# Shaping a minibinder against SecA

The target is a Bacillales sequence annotated as protein export cytoplasm protein SecA ATPase RNA helicase, possibly a single domain of it.

Target: MITIEELRTEEEVVQIFPLMKDLRPYLDEARFREIWRTMQPDGYRIYAMYDDGELVAFTGIQIRMNMYYFRHVFVHELVTSAGRRSKGYGEKLLTFVHEWGRENDCVTVALKSALTRDAAHRFYEEKMGYDCFCYSFKKELVE

Starting binder, 77 residues: QEIDLDDDGYYYLYILYKDKDGRPVEIAVRLRIDPDDPDNADTRYLRRLLRNNRYYRTEDGIYIYRNGRLTYRIRKR

Backbone model:
């Protein structure tokens, strides 16, 4: 049975770190814990997906407000195990996020995906109905 | 016996939808409910679902409708 649940305590959230590292290989566990502690009071939530008790996916989300998305869910992470993709873990987890957002008065869901992640872009646009809305720019401030 | 949401414990919220191909899909969300904890996020989420939507209580769960369509089910197991 596929189930989704929120991970709330530091002890719980550390369980998804191996999957987080797949997306963010520059993190170690200590740094992940530190950043999570900073983000959690601001509404960062982790939902894990299990298939027969095995962790197969997670998402990190946060409700935000701004002048162009209004009240929206921002999807910081959507990571699925390198297991069988025919089971639709990403679709199911993101569908939950959409329904959760609607019930929390969100009018938009938004995310960023690195320019090189072509399969993810096809998933969002073709399967989940997202628009590629704008570019994201960053500048490093520390040498 | 009808589900009584006044009890703390685990409940399952089933979300019912159709995928891009029109196939019916059901996903389960395990909620940790604590009615006496005002900061419990799962309890608040469940209460919002019931406040915002038409629902019926039965012996085996709560059935929640959005726009006239069965969209959610809540069960204790």

The site combines a target strand around I2 to E6 with a helix running through K92, F96, E99, W100 and E103. The binder's second strand pairs with the target strand, while its helix lies against W100 and E103, near the target's R45 and D105.

All structures and outcomes here are computed, and none has been checked by experiment. Edits refer to binder residues, and each round is compared with the parent sequence, the best design so far.

## Round 1: K20S+A28Q+R66K

With K20S+A28Q+R66K, predicted affinity increases. S20 trades contact with target K127 for hydrogen bonds to E91. Q28 reaches target M1, hydrogen-bonds to T3 and extends the backbone pairing to I2. K66 keeps a salt bridge to target E103, losing the one to E99 but also an unfavorable approach to R102. Any of these could contribute, and all enter the parent sequence.

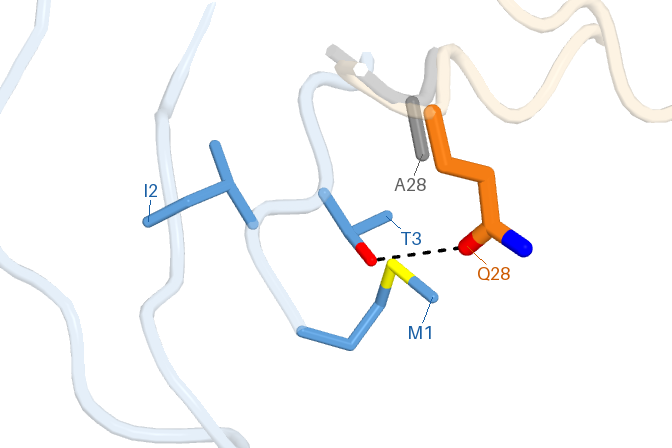
A28Q beside target M1, I2 and T3, with the old side chain gray, the new one orange and target residues blue. The close-ups each come from a single predicted structure, whose polar contacts are dashed; the description keeps to bonds found in a majority of the models.

## Round 2: Q28H+R32M

Q28H+R32M sharply reduces predicted binding. H28 preserves the strand pairing but loses the hydrogen bond to target T3. M32 removes a like charge near target R8, yet also gives up a backbone hydrogen bond to it. The lost polar contacts may outweigh that relief.

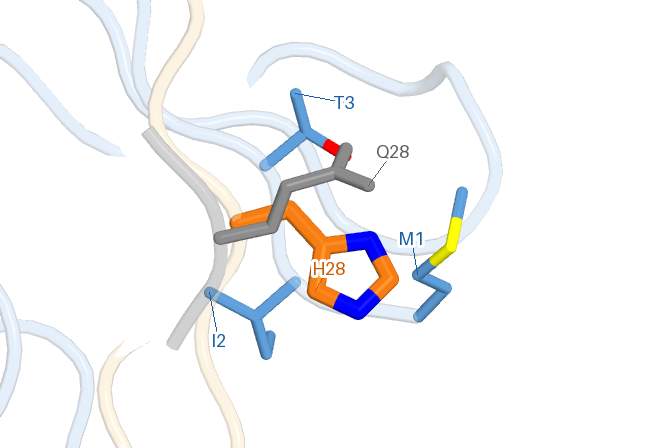
Q28H with target M1, I2 and T3.

## Round 3: A41P+R48N

The modelled interface improves with A41P+R48N. Where alanine met only target R45, P41 also fits against I63 and W100, and its backbone bonds to N104. N48 bonds to the backbone of target E103, replacing an arginine that touched N104 but sat near the positive R71. Binder D42 gains a salt bridge to target R45 and a hydrogen bond to Y47. The helix seems better seated, and both edits are carried forward.

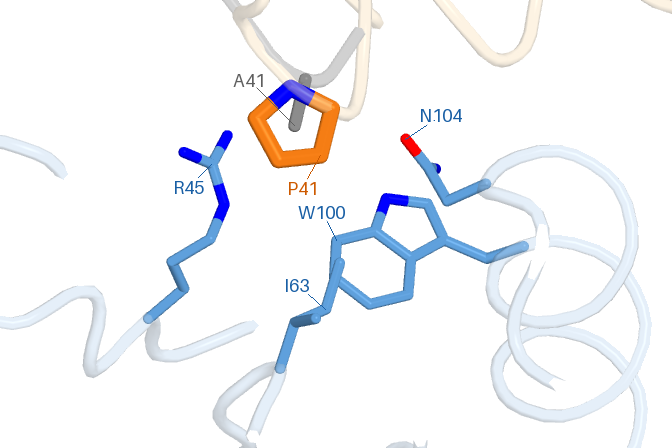
A41P with target R45, I63, W100 and N104, the old binder laid onto the new pose.

## Round 4: D42Q+N48L

Predicted affinity falls steeply with D42Q+N48L. Neutral Q42 bonds to target E6, abandoning the salt bridge to R45 and the hydrogen bonds to Y47 and W100. L48 cannot reproduce asparagine's bond to the target E103 backbone. Binder P41 also slips off target I63 and W100, suggesting that the helix has lost its anchorage.

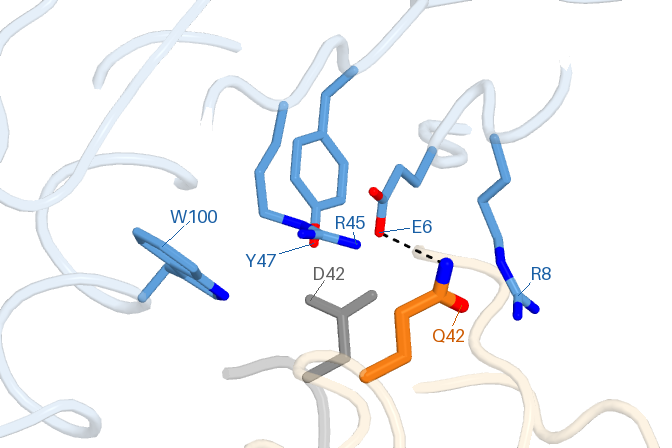
D42Q among target E6, R8, R45, Y47 and W100.

## Round 5: Y10L+N48D+Y72K

Y10L+N48D+Y72K makes the modelled interface deteriorate greatly. Position 10 has little contact before or after. K72 turns a hydrogen bond with target E99 into a salt bridge, but D48 only grazes target E103. Aspartate lacks the amide donor of asparagine and brings negative charge to an acidic patch, a plausible cost.

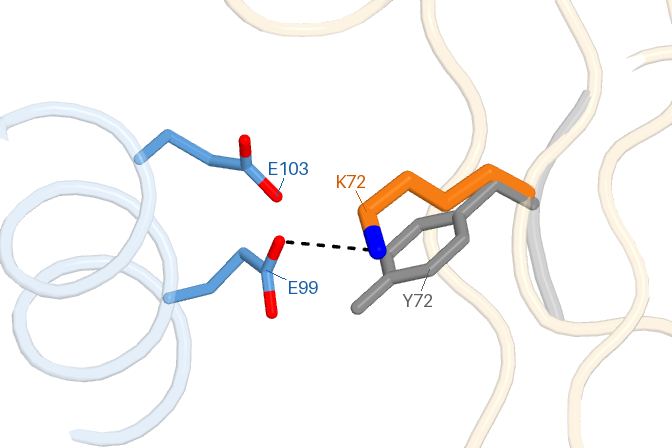
Y72K near target E99 and E103.

## Round 6: L49M+N52Q

After L49M+N52Q, predicted binding is much reduced. M49 rests against target E103 as leucine did, while the longer Q52 moves its hydrogen bond from E103 to D105. Binder P41 loses target I63, W100 and N104, so these conservative edits may shift the whole helix.

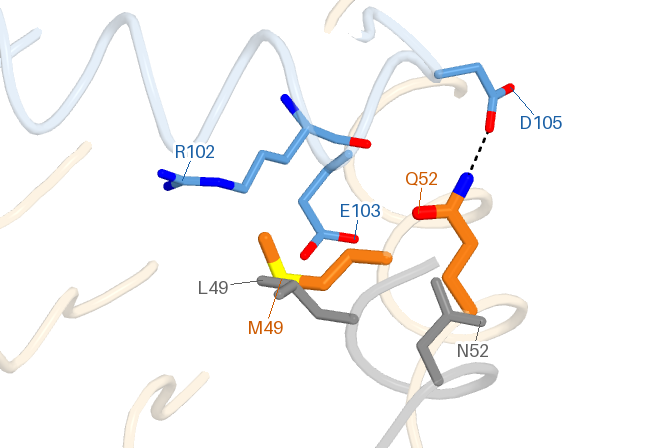
N52Q and L49M with target R102, E103 and D105.

## Round 7: I3V+Q28R

I3V+Q28R leaves predicted binding essentially unchanged. Position 3 stays away from the target, and R28 keeps glutamine's contacts with target M1 and T3 and its backbone pairing with I2 and I4. The parent sequence is retained.

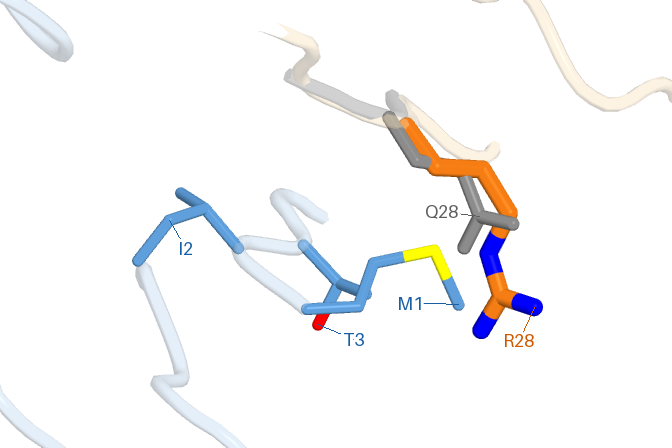
Q28R beside target M1, I2 and T3.

## Round 8: R30H+N48R+N52R

Predicted affinity decreases with R30H+N48R+N52R. H30 exchanges a salt bridge to target E5 for a hydrogen bond. R48 forms a salt bridge with target D105, and R52 with both E103 and D105, replacing the asparagines' hydrogen bonds to E103. Complementary charge on the helix apparently does not repay these losses.

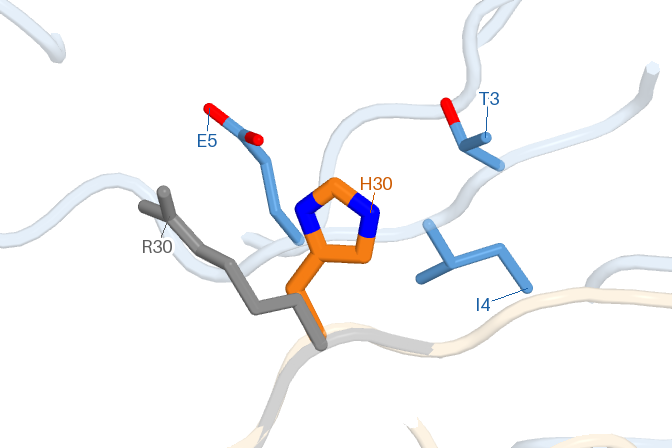
R30H with target T3, I4 and E5.

## Round 9: I27E+Q28Y+R32W

The modelled interface deteriorates markedly under I27E+Q28Y+R32W. E27 converts nonpolar contact with target K92 into a salt bridge, Y28 keeps the strand pairing, and W32 leans on target R8. However, binder S20 loses its bonds to target E91, and binder Y17 leaves T95. Charge at position 27 may disturb this end of the sheet, though the aromatic edits could also be responsible.

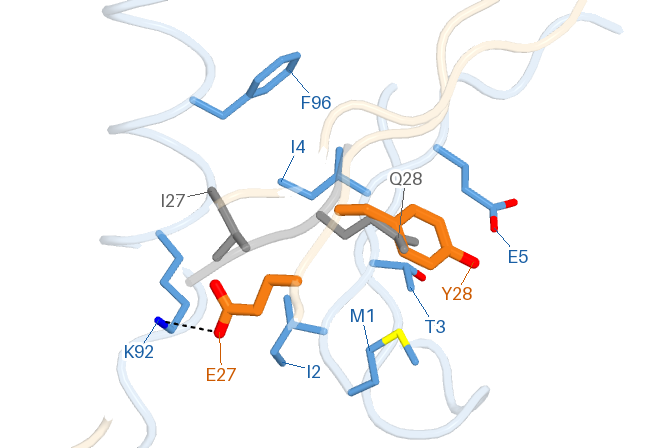
Q28Y and I27E with target M1 to E5, K92 and F96.

## Round 10: R32D+P41F+R44N

R32D+P41F+R44N brings a large drop in predicted affinity. D32 scarcely reaches target R8 despite its opposite charge. F41 loses target I63 and the backbone bond to N104, and the shorter N44 gives up arginine's links to target N104 and D105. Binder D42 also parts from target R45 and Y47, leaving much of the helix's polar network undone.

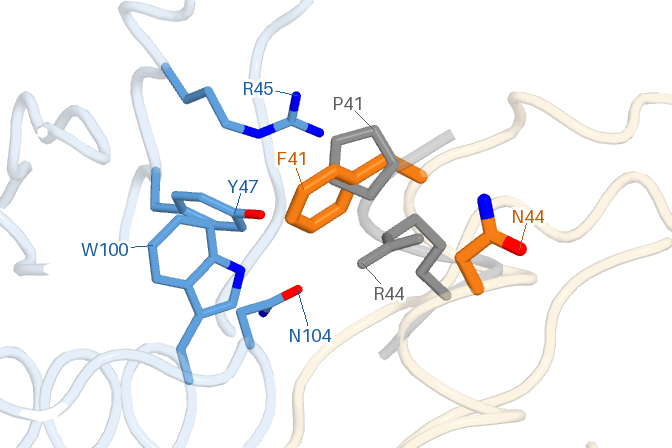
P41F and R44N with target R45, Y47, W100 and N104, the old binder laid onto the new pose.

## Round 11: I27Q+Q28H+N48Y

With I27Q+Q28H+N48Y, predicted binding is severely reduced. The variant cannot be placed reliably on the target, so its contacts offer no explanation. In the parent sequence, these positions meet target I2 and K92, the strand edge and the E103 backbone.

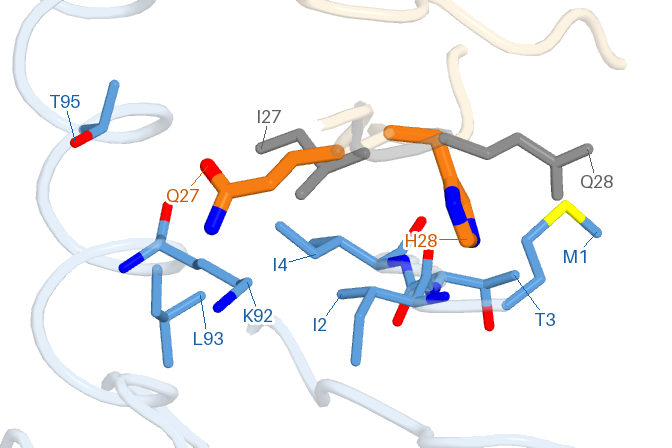
Q28H and I27Q near target M1 to I4, K92 and T95, the variant laid onto the parent sequence's pose.

## Round 12: N40Q+P41K

N40Q+P41K lowers predicted affinity substantially. Position 40 loses a marginal contact with target R45. K41 still reaches target I63, W100 and N104, but leaves R45 and brings positive charge close to R71. A flexible cation probably suits this spot less than a compact ring.

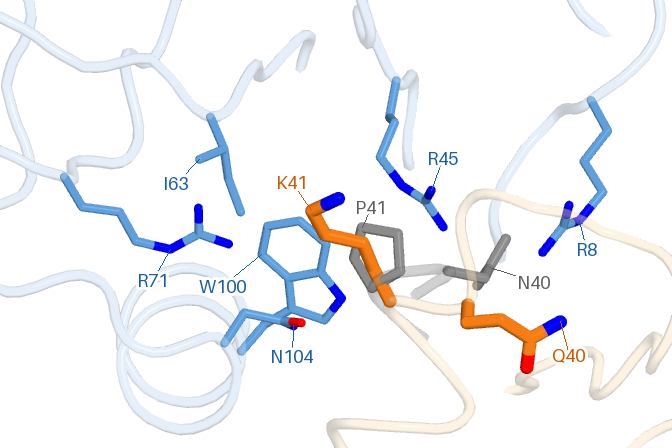
P41K and N40Q among target R8, R45, I63, R71, W100 and N104.

## Round 13: Q28R+Y45M

Predicted binding is about the same with Q28R+Y45M, and the parent sequence stays. R28 again preserves the strand contacts. M45 covers target F96, E99, W100 and E103 just as tyrosine did, which suggests that this position needs nonpolar bulk but not necessarily a ring.

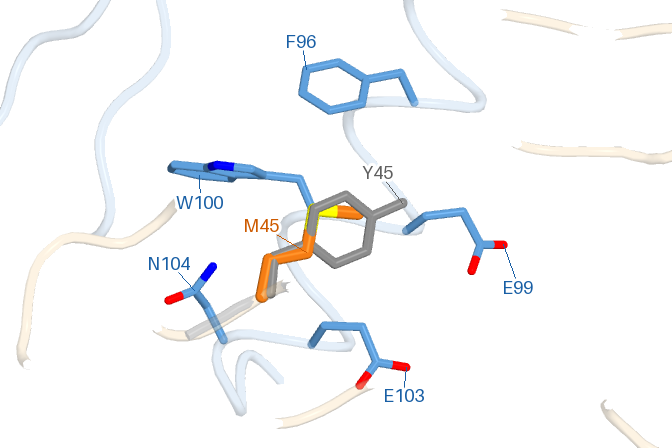
Y45M against target F96, E99, W100, E103 and N104.

## Round 14: S20Y+R30F

S20Y+R30F causes the modelled interface to deteriorate. Y20 touches target K127 and keeps the backbone bond to E91, but loses serine's side-chain bond. F30 still lies against target E5, without the salt bridge. Aromatic contact seems a poor substitute for polar pairing with these glutamates.

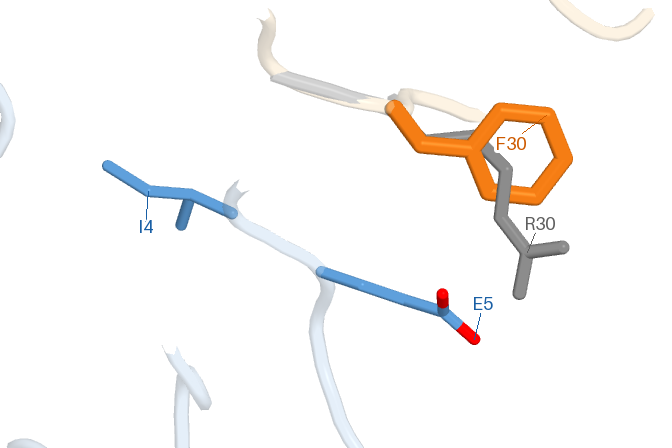
R30F beside target I4 and E5.

## Round 15: V29L+R30M+L49E

Predicted affinity decreases heavily with V29L+R30M+L49E. L29 keeps valine's contacts with target I4 and F96, while M30 forfeits the salt bridge to E5. E49 places negative charge beside target E99 and E103, and binder Y72 loses its bond to E99. Repulsion likely compounds the missing salt bridge.

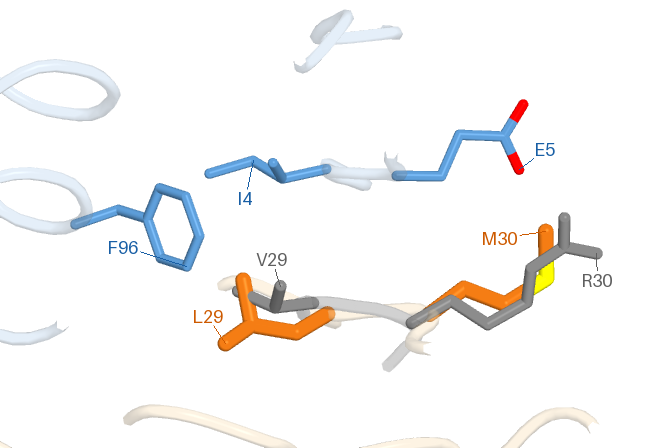
R30M and V29L with target I4, E5 and F96.

## Round 16: S20K+P41V+R54E

Under S20K+P41V+R54E, predicted binding is greatly reduced. K20 loses the hydrogen bonds to target E91 and hardly meets it, despite the complementary charge. V41 keeps most of proline's contacts but misses target I63. Position 54 remains outside the interface, so the first two edits are the likelier causes.

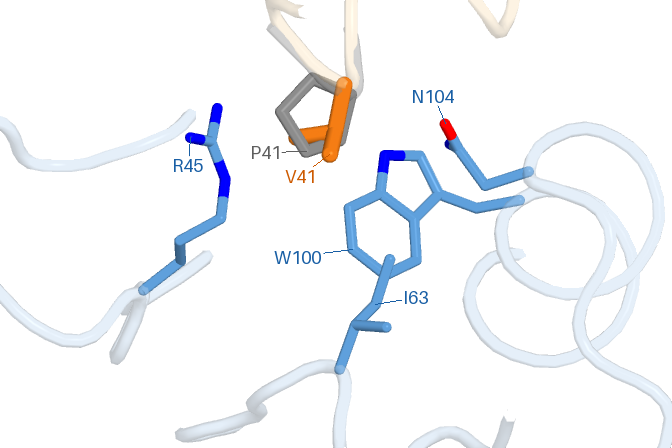
P41V with target R45, I63, W100 and N104.

## Round 17: E2P+Y45M

E2P+Y45M improves predicted binding. Neither residue at position 2 holds a contact with the target, and M45 keeps tyrosine's partners. Binder I15 and Y72 now settle against target E99. Since Y45M made no clear difference alongside Q28R, proline may help indirectly, but the contacts do not establish the cause. Both edits are kept.

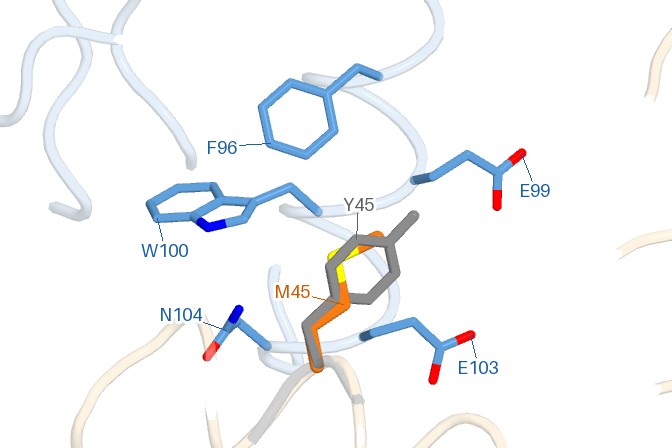
Y45M with target F96, E99, W100, E103 and N104.

## What the target wants

The best design comes from round 17. It carries E2P+K20S+A28Q+A41P+Y45M+R48N+R66K, and its confidently modelled interface is far better than the starting one.

Final binder: QPIDLDDDGYYYLYILYKDSDGRPVEIQVRLRIDPDDPDNPDTRMLRNLLRNNRYYRTEDGIYIYKNGRLTYRIRKR

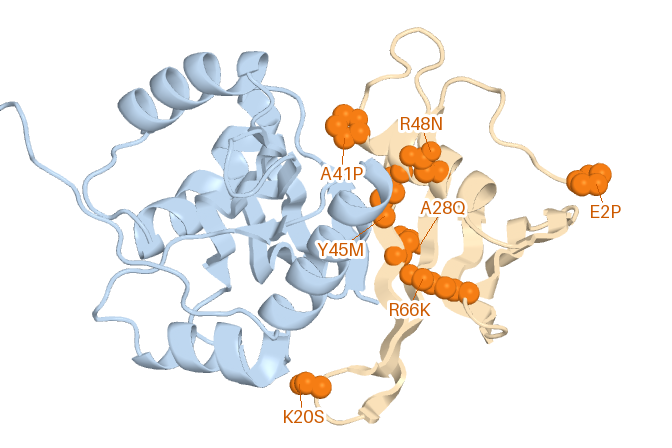
The final complex, with the target pale blue, the binder pale orange and side chains that differ from the start as orange spheres.

Because edits came in groups, single-position preferences remain inferences. The predictions favor a binder strand paired with target I2 and I4, with glutamine or arginine at 28 and arginine at 30 to meet target E5. They favor nonpolar I15, V29 and L31 around target F96, isoleucine at 27 against target I2 and K92, and a small hydrogen-bonding serine at 20 for target E91.

On the binder helix, they favor compact P41 against target I63 and W100, acidic D42 for target R45 and Y47, and R44 for target N104 and D105. Methionine or tyrosine at 45 covers target F96 and W100. Short amides at 48 and 52, with leucine at 49, suit target E103, while binder Y72 bonds to target E99.

The predictions disfavor acids at binder positions 48 and 49, replacing P41, and giving up the salt bridges at 30 and 42. Every variant replacing binder R32 also fares worse, despite that arginine's proximity to target R8. New salt bridges offer no assurance of higher predicted affinity when they come at the expense of well-placed hydrogen bonds and packing.